# Fitting a minibinder to a vanillate O-demethylase oxygenase-like domain

A phenylalanine offers its ring from a helix of the target, a Chloroflexota protein containing a vanillate O-demethylase oxygenase-like C-terminal catalytic domain. An 85-residue minibinder lies against this site, mainly through its second helix. All structures and binding changes here are computational predictions, not observations.

Target sequence: MPGFELLDDRAYKVLRAGPYRVKASGPRIVENFLDVGHFPFVHEGILGDRARPEIADYETTTDSNGVLATGVKVFQPDPYATGHGSVVTYTYRVHRPLSASFIKHGEHSFGMLLSVTPHDPVDSSAWMWMAMNYEPESPMVEFQDRIFAQDRPILESQRPELLPLDLQAELHLRSDRTAIAYRRWLREIGVRTGTA

Starting binder: MSRLEILYKIIEKIIDILIELAEKHGNSSGNKDKYRYILYLLYRLEKLYYALRTGGDEFSPEERKKIIIRIFKIIVEIIKLFKKR

The predicted pose of the binder on its target:
């Protein structure tokens, strides 16, 4: 699979989570997927630690084919569903307007491909393909279901529901650069579905 | 201290207090989704505040005012959410 080669790698186990039906626009779901900054607030004790909310500087590039963010370092209390905390490094990729992926590497390797199917402008299904090179101590689909359940109220409460592509009020926080790049890329390629 | 610096200190204090309240209520409440969303709004609020603090002259007075208005709108939204059962 272009953009997420772990699905074709024999060293990786592949599991599907979802589909998760959510009352949100597709671009909002993708932007939330790209956001590591909310982990200490929304996924506290799993993907983030409220005592360590800072996101170190990282690299983001954009071209006509998408967005790439590399070197995104995060401390996570349970990054692999193994009960052990560590610092992990994320690589995020966006190749299609409603699809994104990451790979996090550290003690183990875990990747995820998000694919969003819009049913109407503010009603979508999120499909998530997980790939891992290790045996987790708990069922991974249940683990991902719990994580998504924490995101669902956020996604369904965001306003405006359609992702605004006017970046006038957007901030220069380092953790926002991937979201800013995504919005800019959507504007450049002329995506209108789910945007404002 | 300038009036702008006084305002920034007030915003910072409000954010600190609201985080503390959201965590206290989230730990003791059966409405964890509400307090998780409040914490997410506070994360968004910190991002706006940080931009004001570090932006220097990057913002025109009009742009700075819009960001400050946005901050207080989010604060009001959070306070309303605390009042809901």
């Amino acid at each position: 699979m272009p953009g997420f080669e772990l699905l074709d790698d024999r060293a990786y186990k592949v599991l599907r989570a979802g589909p998760y039906r959510v009352k949100a626009s597709g671009p909002r779901i993708v932007e939330n997927f790209l956001d590591v900054g909310h982990f200490p607030f929304v996924h506290e004790g799993i993907l983030g630690d409220r005592a360590r909310p800072e996101i170190a500087d990282y690299e983001t590039t954009t071209d006509s084919n998408g967005v790439l963010a590399t070197g995104v370092k995060v401390f996570q209390p349970d990054p692999y569903a193994t009960g052990h905390g560590s610092v992990v490094t994320y690589t995020y990729r966006v190749h299609r307007p409603l699809s994104a992926s990451f790979i996090k590497h550290g003690e183990h390797s875990f990747g995820m491909l998000l694919s969003v199917t819009p049913h109407d402008p503010v009603d979508s299904s999120a499909w998530m393909w997980m790939a891992m090179n290790y045996e987790p101590e708990s069922p991974m689909v249940e683990f991902q279901d719990r994580i998504f359940a924490q995101d669902r109220p956020i996604l369904e409460s965001q306003r405006p529901e359609l992702l605004p592509l006017d970046l006038q009020a957007e901030l220069h926080l380092r953790s926002d650069r991937t979201a800013i790049a995504y919005r800019r890329w959507l504007r450049e390629i002329g995506v209108r579905t789910g945007t404002a | 201290m300038s009036r702008l610096e006084i305002l920034y200190k007030i915003i910072e204090k409000i954010i600190d207090i609201l985080i503390e309240l959201a965590e206290k209520h989230g730990n003791s409440s059966g409405n964890k989704d509400k307090y998780r969303y409040i914490l997410y709004l506070l994360y968004r609020l910190e991002k706006l505040y940080y931009a004001l603090r570090t932006g220097g002259d990057e913002f025109s007075p009009e742009e700075r005012k819009k960001i400050i208005i946005r901050i207080f709108k989010i604060i009001v939204e959070i306070i309303k959410l605390f009042k809901k059962r």

Edits always concern binder residues. Each variant is made from, and compared with, the running best, initially the starting design.

## The second helix

Problem: Binder Lys47 lies against target Leu173 and forms a salt bridge with target Asp176. What does Lys47Leu do?

Solution: It is predicted to destabilize the complex, and no reliable pose emerges. Leucine cannot pair with aspartate, so the lost charge probably matters.

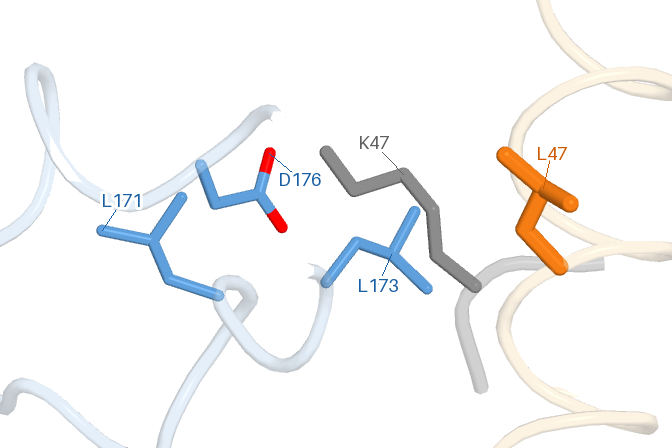
Lys47Leu near target Leu171, Leu173 and Asp176, with the old side chain gray, the new one orange and target residues blue. These views use one predicted model apiece and draw its polar contacts as dashes; the description keeps to bonds found in a majority of the models.

Problem: Binder Leu39 touches the target's Phe41. Binder Tyr43 hydrogen-bonds to target Asp35 and also meets Gly37, His38 and Phe41. How do Leu39Ile and Tyr43Trp fare together?

Solution: Predicted binding is reduced, and placement becomes uncertain. Tryptophan may crowd the site, though isoleucine's different branching could also contribute.

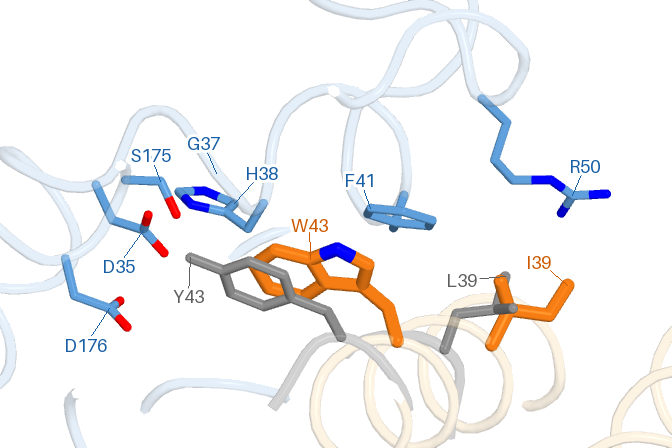
Tyr43Trp and Leu39Ile near target Asp35, His38 and Phe41.

Problem: Binder Tyr37 covers target Ile154 and Ser157, hydrogen-bonding to the serine's backbone; binder Tyr50 has no steady partner. What follows from Tyr37Thr with Tyr50Asp?

Solution: The pair is predicted to be deleterious, leaving no dependable pose. Threonine may offer too little nonpolar surface, but the aspartate's effect is inseparable.

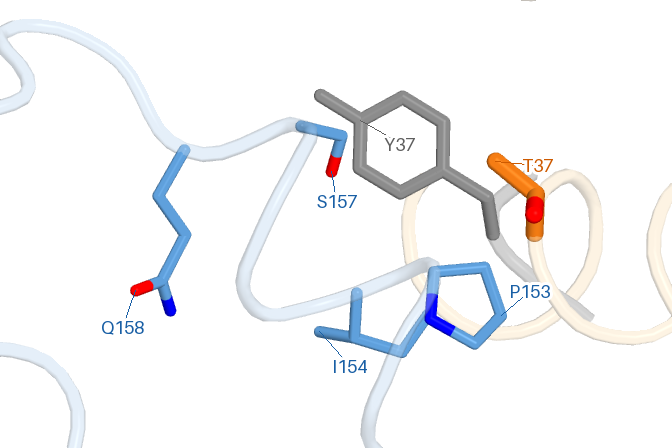
Tyr37Thr near target Pro153, Ile154 and Ser157.

## The binder's loop

Problem: Binder Phe59, in the loop after helix 2, makes no lasting target contact. Does Phe59Arg matter?

Solution: It is predicted to destabilize the complex, whose arrangement becomes unclear. The contacts do not explain why.

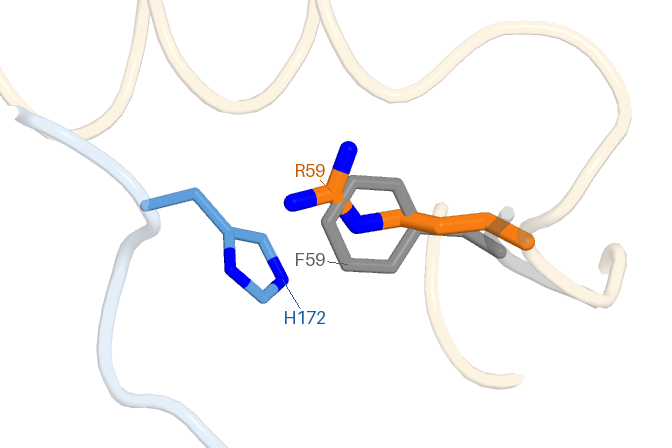
Phe59Arg, overlaid on the earlier pose, near target His172.

Problem: Neighboring binder Glu58 also lacks a steady partner. What about Glu58Leu?

Solution: Predicted binding is reduced, with no trustworthy pose. Again, no known contact accounts for it.

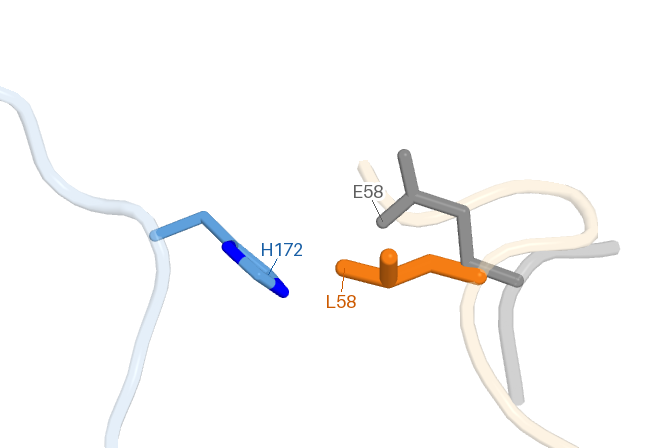
Glu58Leu, overlaid on the earlier pose, near target His172.

## The helical face and its edges

Problem: Binder Arg36 rests on target Gln150, and binder Tyr43 spans target Asp35 to Phe41. What do Arg36Ile and Tyr43Val do?

Solution: Together they are predicted to be deleterious, and the pose is unresolved. Both new side chains branch near the backbone, which may suit the helix poorly here.

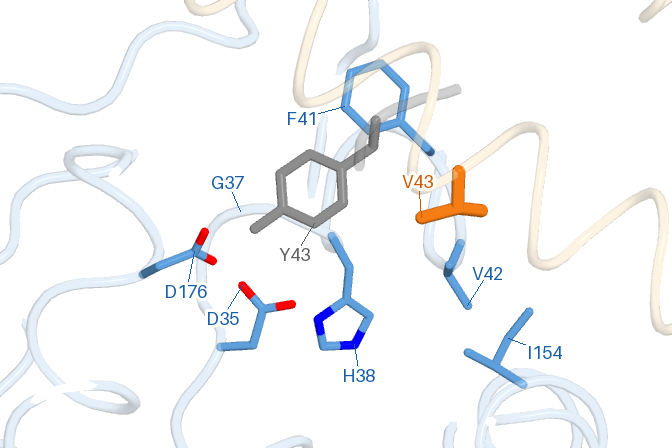
Tyr43Val near target Asp35, His38 and Phe41.

Problem: Binder Glu23, on helix 1, pairs with target Arg50; binder Tyr37 bonds to target Ser157, and binder Arg44 has no steady contact. How do Glu23Gln, Tyr37Phe and Arg44Glu fare?

Solution: They are predicted to destabilize the complex, leaving its geometry in doubt. Losing the salt bridge, losing the hydroxyl or reversing a charge could each contribute.

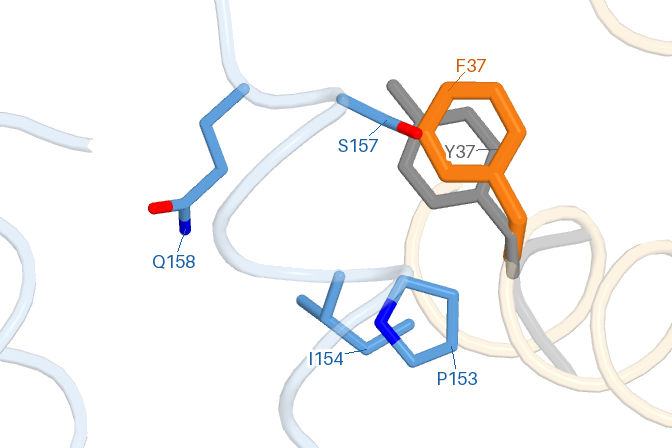
Tyr37Phe, overlaid on the earlier pose, near target Ile154 and Ser157.

Problem: Binder Glu23 and Lys47 pair with target Arg50 and Asp176, while binder Lys66, on helix 3, grazes target Gln168. What comes of Glu23Gln, Lys47Ile and Lys66His?

Solution: Predicted binding is reduced, without a credible pose. Neither salt bridge can form, a likely cost given Lys47Leu.

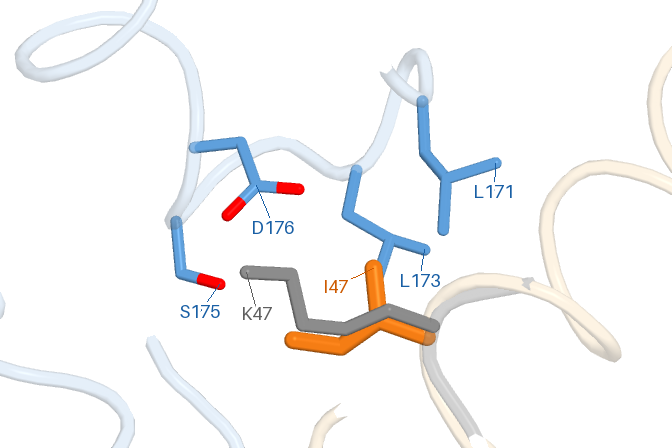
Lys47Ile, overlaid on the earlier pose, near target Leu173 and Asp176.

Problem: Binder Asp33 sits against target Pro153; binder Ala51 and Phe59 lack steady partners. What about Asp33Tyr, Ala51Ser and Phe59Met?

Solution: The set is predicted to be deleterious, and placement is unreliable. The contacts single out no cause.

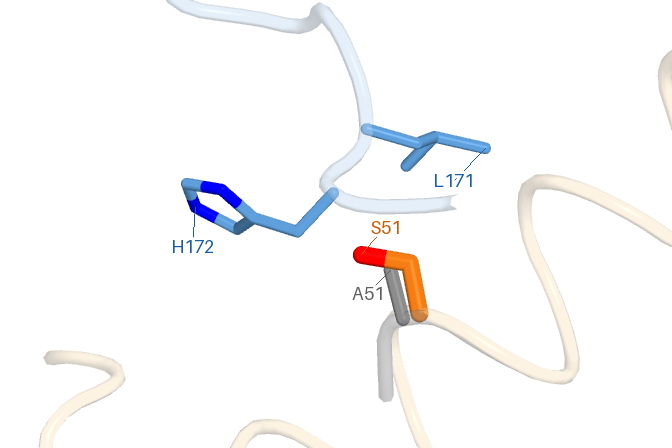
Ala51Ser, overlaid on the earlier pose, near target Leu171 and His172.

## Along the target's two helices

Problem: Binder Lys9, on helix 1, has no steady target contact, while binder Tyr37 lies over target Ile154 and Ser157. What do Lys9Ala and Tyr37Ile bring?

Solution: Predicted binding is greatly improved, and both edits enter the running best. Ile37 contacts target Pro153 and Ser157, while binder Arg36 gains target Pro153 and binder Lys47 gains target Ser175. A compact hydrocarbon may seat the helix better, despite the lost hydrogen bond. Ala9 remains without a partner, though an indirect contribution is possible.

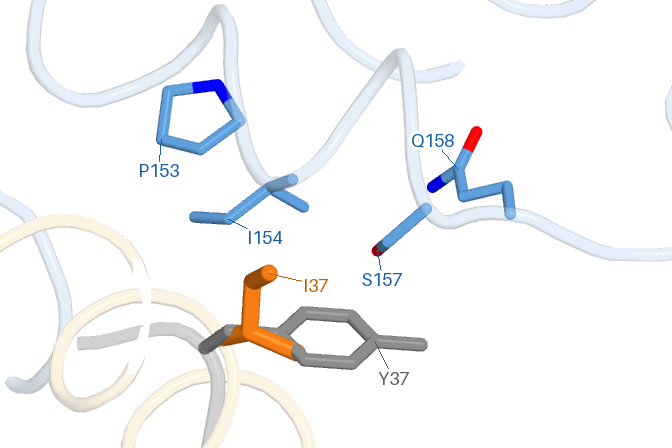
Tyr37Ile near target Pro153, Ile154 and Ser157.

Problem: Binder Tyr43 bonds to target Asp35 and covers Gly37, His38 and Phe41. What does Tyr43Ser do alone?

Solution: It is predicted to be roughly neutral and is not kept. Serine retains target His38 and Phe41. Binder Leu42 gains target Phe41, binder Glu46 reaches target Pro53, and binder Lys47 pairs with target Asp35, while binder Tyr40 loses target Val42. The neighbors apparently compensate for the missing ring.

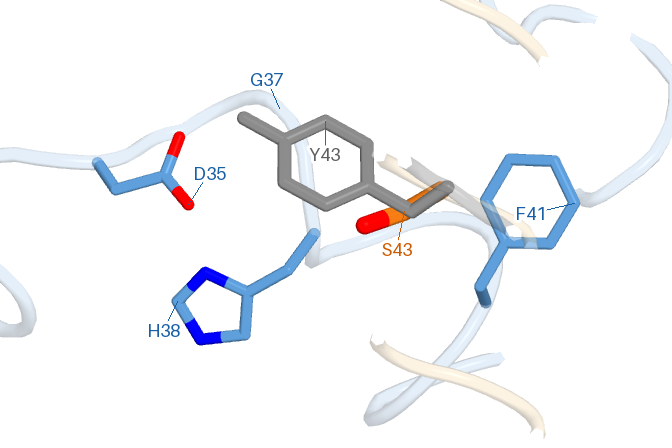
Tyr43Ser near target Asp35, Gly37, His38 and Phe41.

Problem: Binder Tyr43 and Glu46, on helix 2, both touch target Phe41; binder Arg70, on helix 3, brushes target Leu171. How do Tyr43Gln, Glu46Asp and Arg70Thr fare?

Solution: They are predicted to destabilize the complex severely, with no clear pose. Since serine is tolerated at 43, ring loss alone seems insufficient; shortening residue 46 may further uncover the target's phenylalanine.

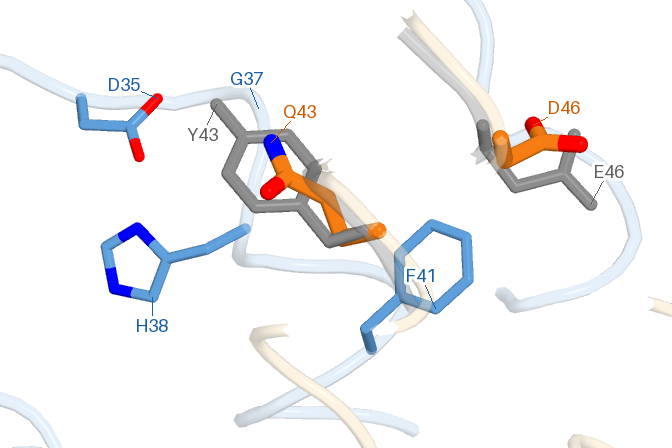
Tyr43Gln and Glu46Asp near target Asp35, His38 and Phe41.

Problem: Binder Arg36 now meets target Gln150 and Pro153. What does Arg36Met do?

Solution: It is predicted to be beneficial and joins the running best. Methionine keeps both partners and adds target Ile154. Its flexible, uncharged chain probably suits this largely nonpolar patch. Isoleucine, tried earlier alongside Tyr43Val, has less reach.

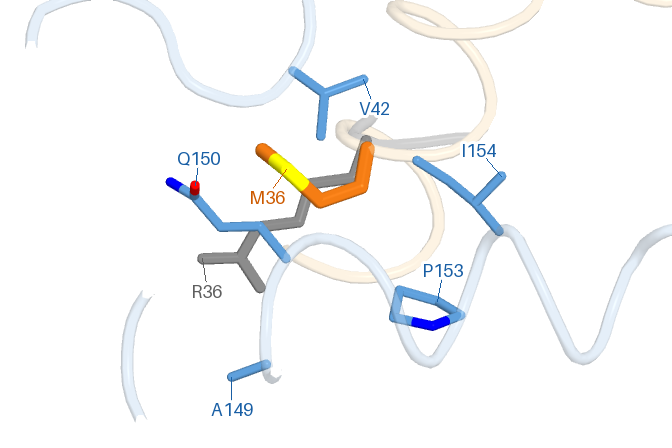
Arg36Met near target Gln150, Pro153 and Ile154.

Problem: Binder Ile37 touches target Pro153 and Ser157. Binder Tyr40 nestles among target His38, Val42 and Ile154, hydrogen-bonding to Gln158. What follows from Ile37Phe with Tyr40Leu?

Solution: Predicted binding is sharply reduced, and no pose is convincing. A ring may fit poorly at 37, while leucine may underfill the space at 40.

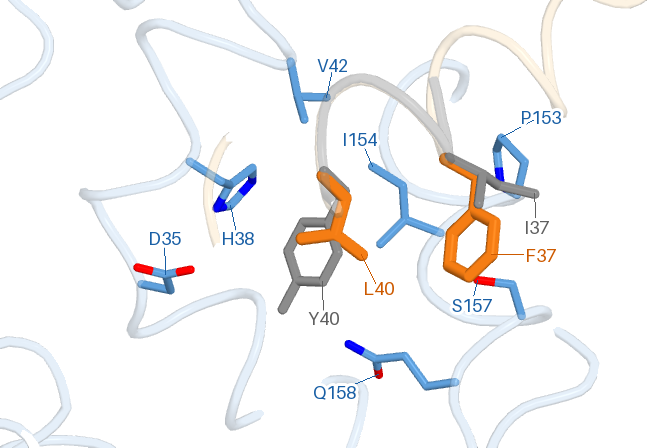
Tyr40Leu and Ile37Phe, overlaid on the earlier pose, near target His38, Val42, Ile154 and Ser157.

Problem: Binder Asp33 and Ile37 share target Pro153, and binder Leu39 touches target Phe41. What about Asp33Val, Ile37Trp and Leu39Val?

Solution: The combination is predicted to be strongly deleterious, leaving the pose undetermined. Bulk at 37 is again a suspect, though either valine could contribute.

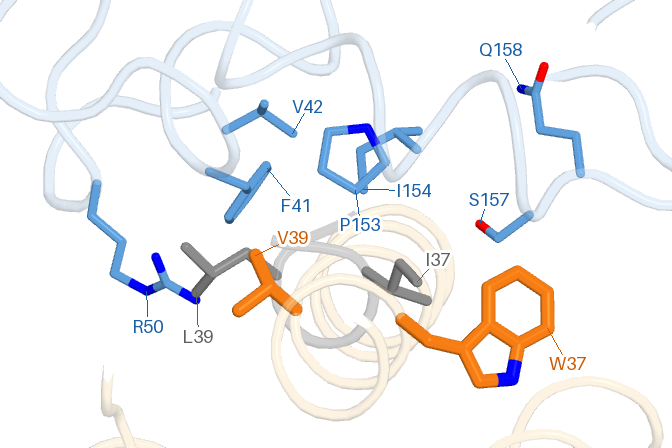
Ile37Trp and Leu39Val near target Phe41, Pro153 and Ser157.

## Around target Phe41

Problem: Binder Ile19 and His25, on helix 1, lack steady contacts, and binder Glu46 leans on target Phe41. What do Ile19Leu, His25Lys and Glu46Tyr do?

Solution: They are predicted to stabilize the complex, and all carry forward. Tyr46 contacts target Phe41, Pro53 and Glu54, hydrogen-bonding to the glutamate. Leu19 reaches target Phe41 and Arg50, while Lys25 stays unpartnered. Binder Glu23 adds packing against target Arg50 and binder Phe59 meets target Leu171, but binder Leu39 leaves target Phe41. Fuller cover around that ring, and replacing an acid near target Glu54, plausibly help, though no edit is isolated.

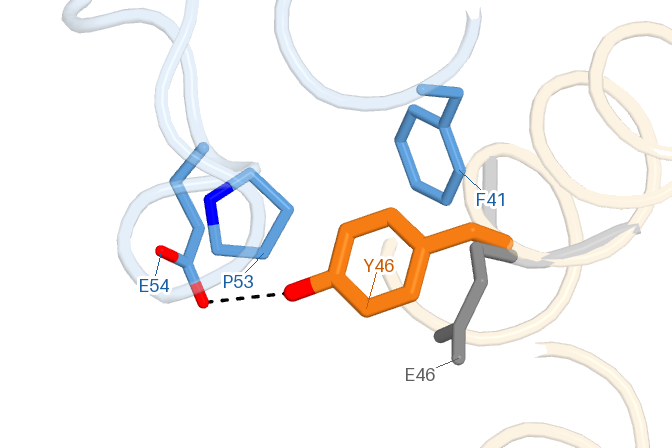
Glu46Tyr near target Phe41, Pro53 and Glu54.

## The resulting interface

The overall best carries Lys9Ala, Ile19Leu, His25Lys, Arg36Met, Tyr37Ile and Glu46Tyr. Its interface is confidently modelled, and its predicted binding is greatly improved over the start.

Final binder: MSRLEILYAIIEKIIDILLELAEKKGNSSGNKDKYMIILYLLYRLYKLYYALRTGGDEFSPEERKKIIIRIFKIIVEIIKLFKKR

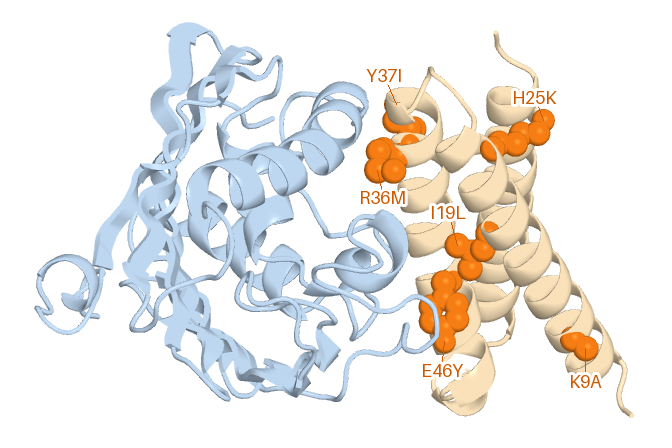
The final complex, with the target pale blue, the binder pale orange and the changed side chains as orange spheres.

The predictions favor nonpolar cover for two target patches. Around target Phe41, the best design uses leucine at binder position 19 and tyrosines at 43 and 46, whose hydroxyls can serve target Asp35 and Glu54; serine is also tolerated at 43. Around target Pro153 and Ile154, they favor flexible methionine at 36 and compact isoleucine at 37, with Asp33 and Tyr40 retained alongside.

They also favor keeping complementary charges: binder Lys47 for target Asp176 and, less certainly, binder Glu23 for target Arg50. Avoid nonpolar replacements at 47 and, on evidence from combined edits, large rings at 37 or a smaller residue at 40. Treat the binder's loop cautiously too, since single edits at 58 and 59 reduce predicted binding even where no steady contact is at stake.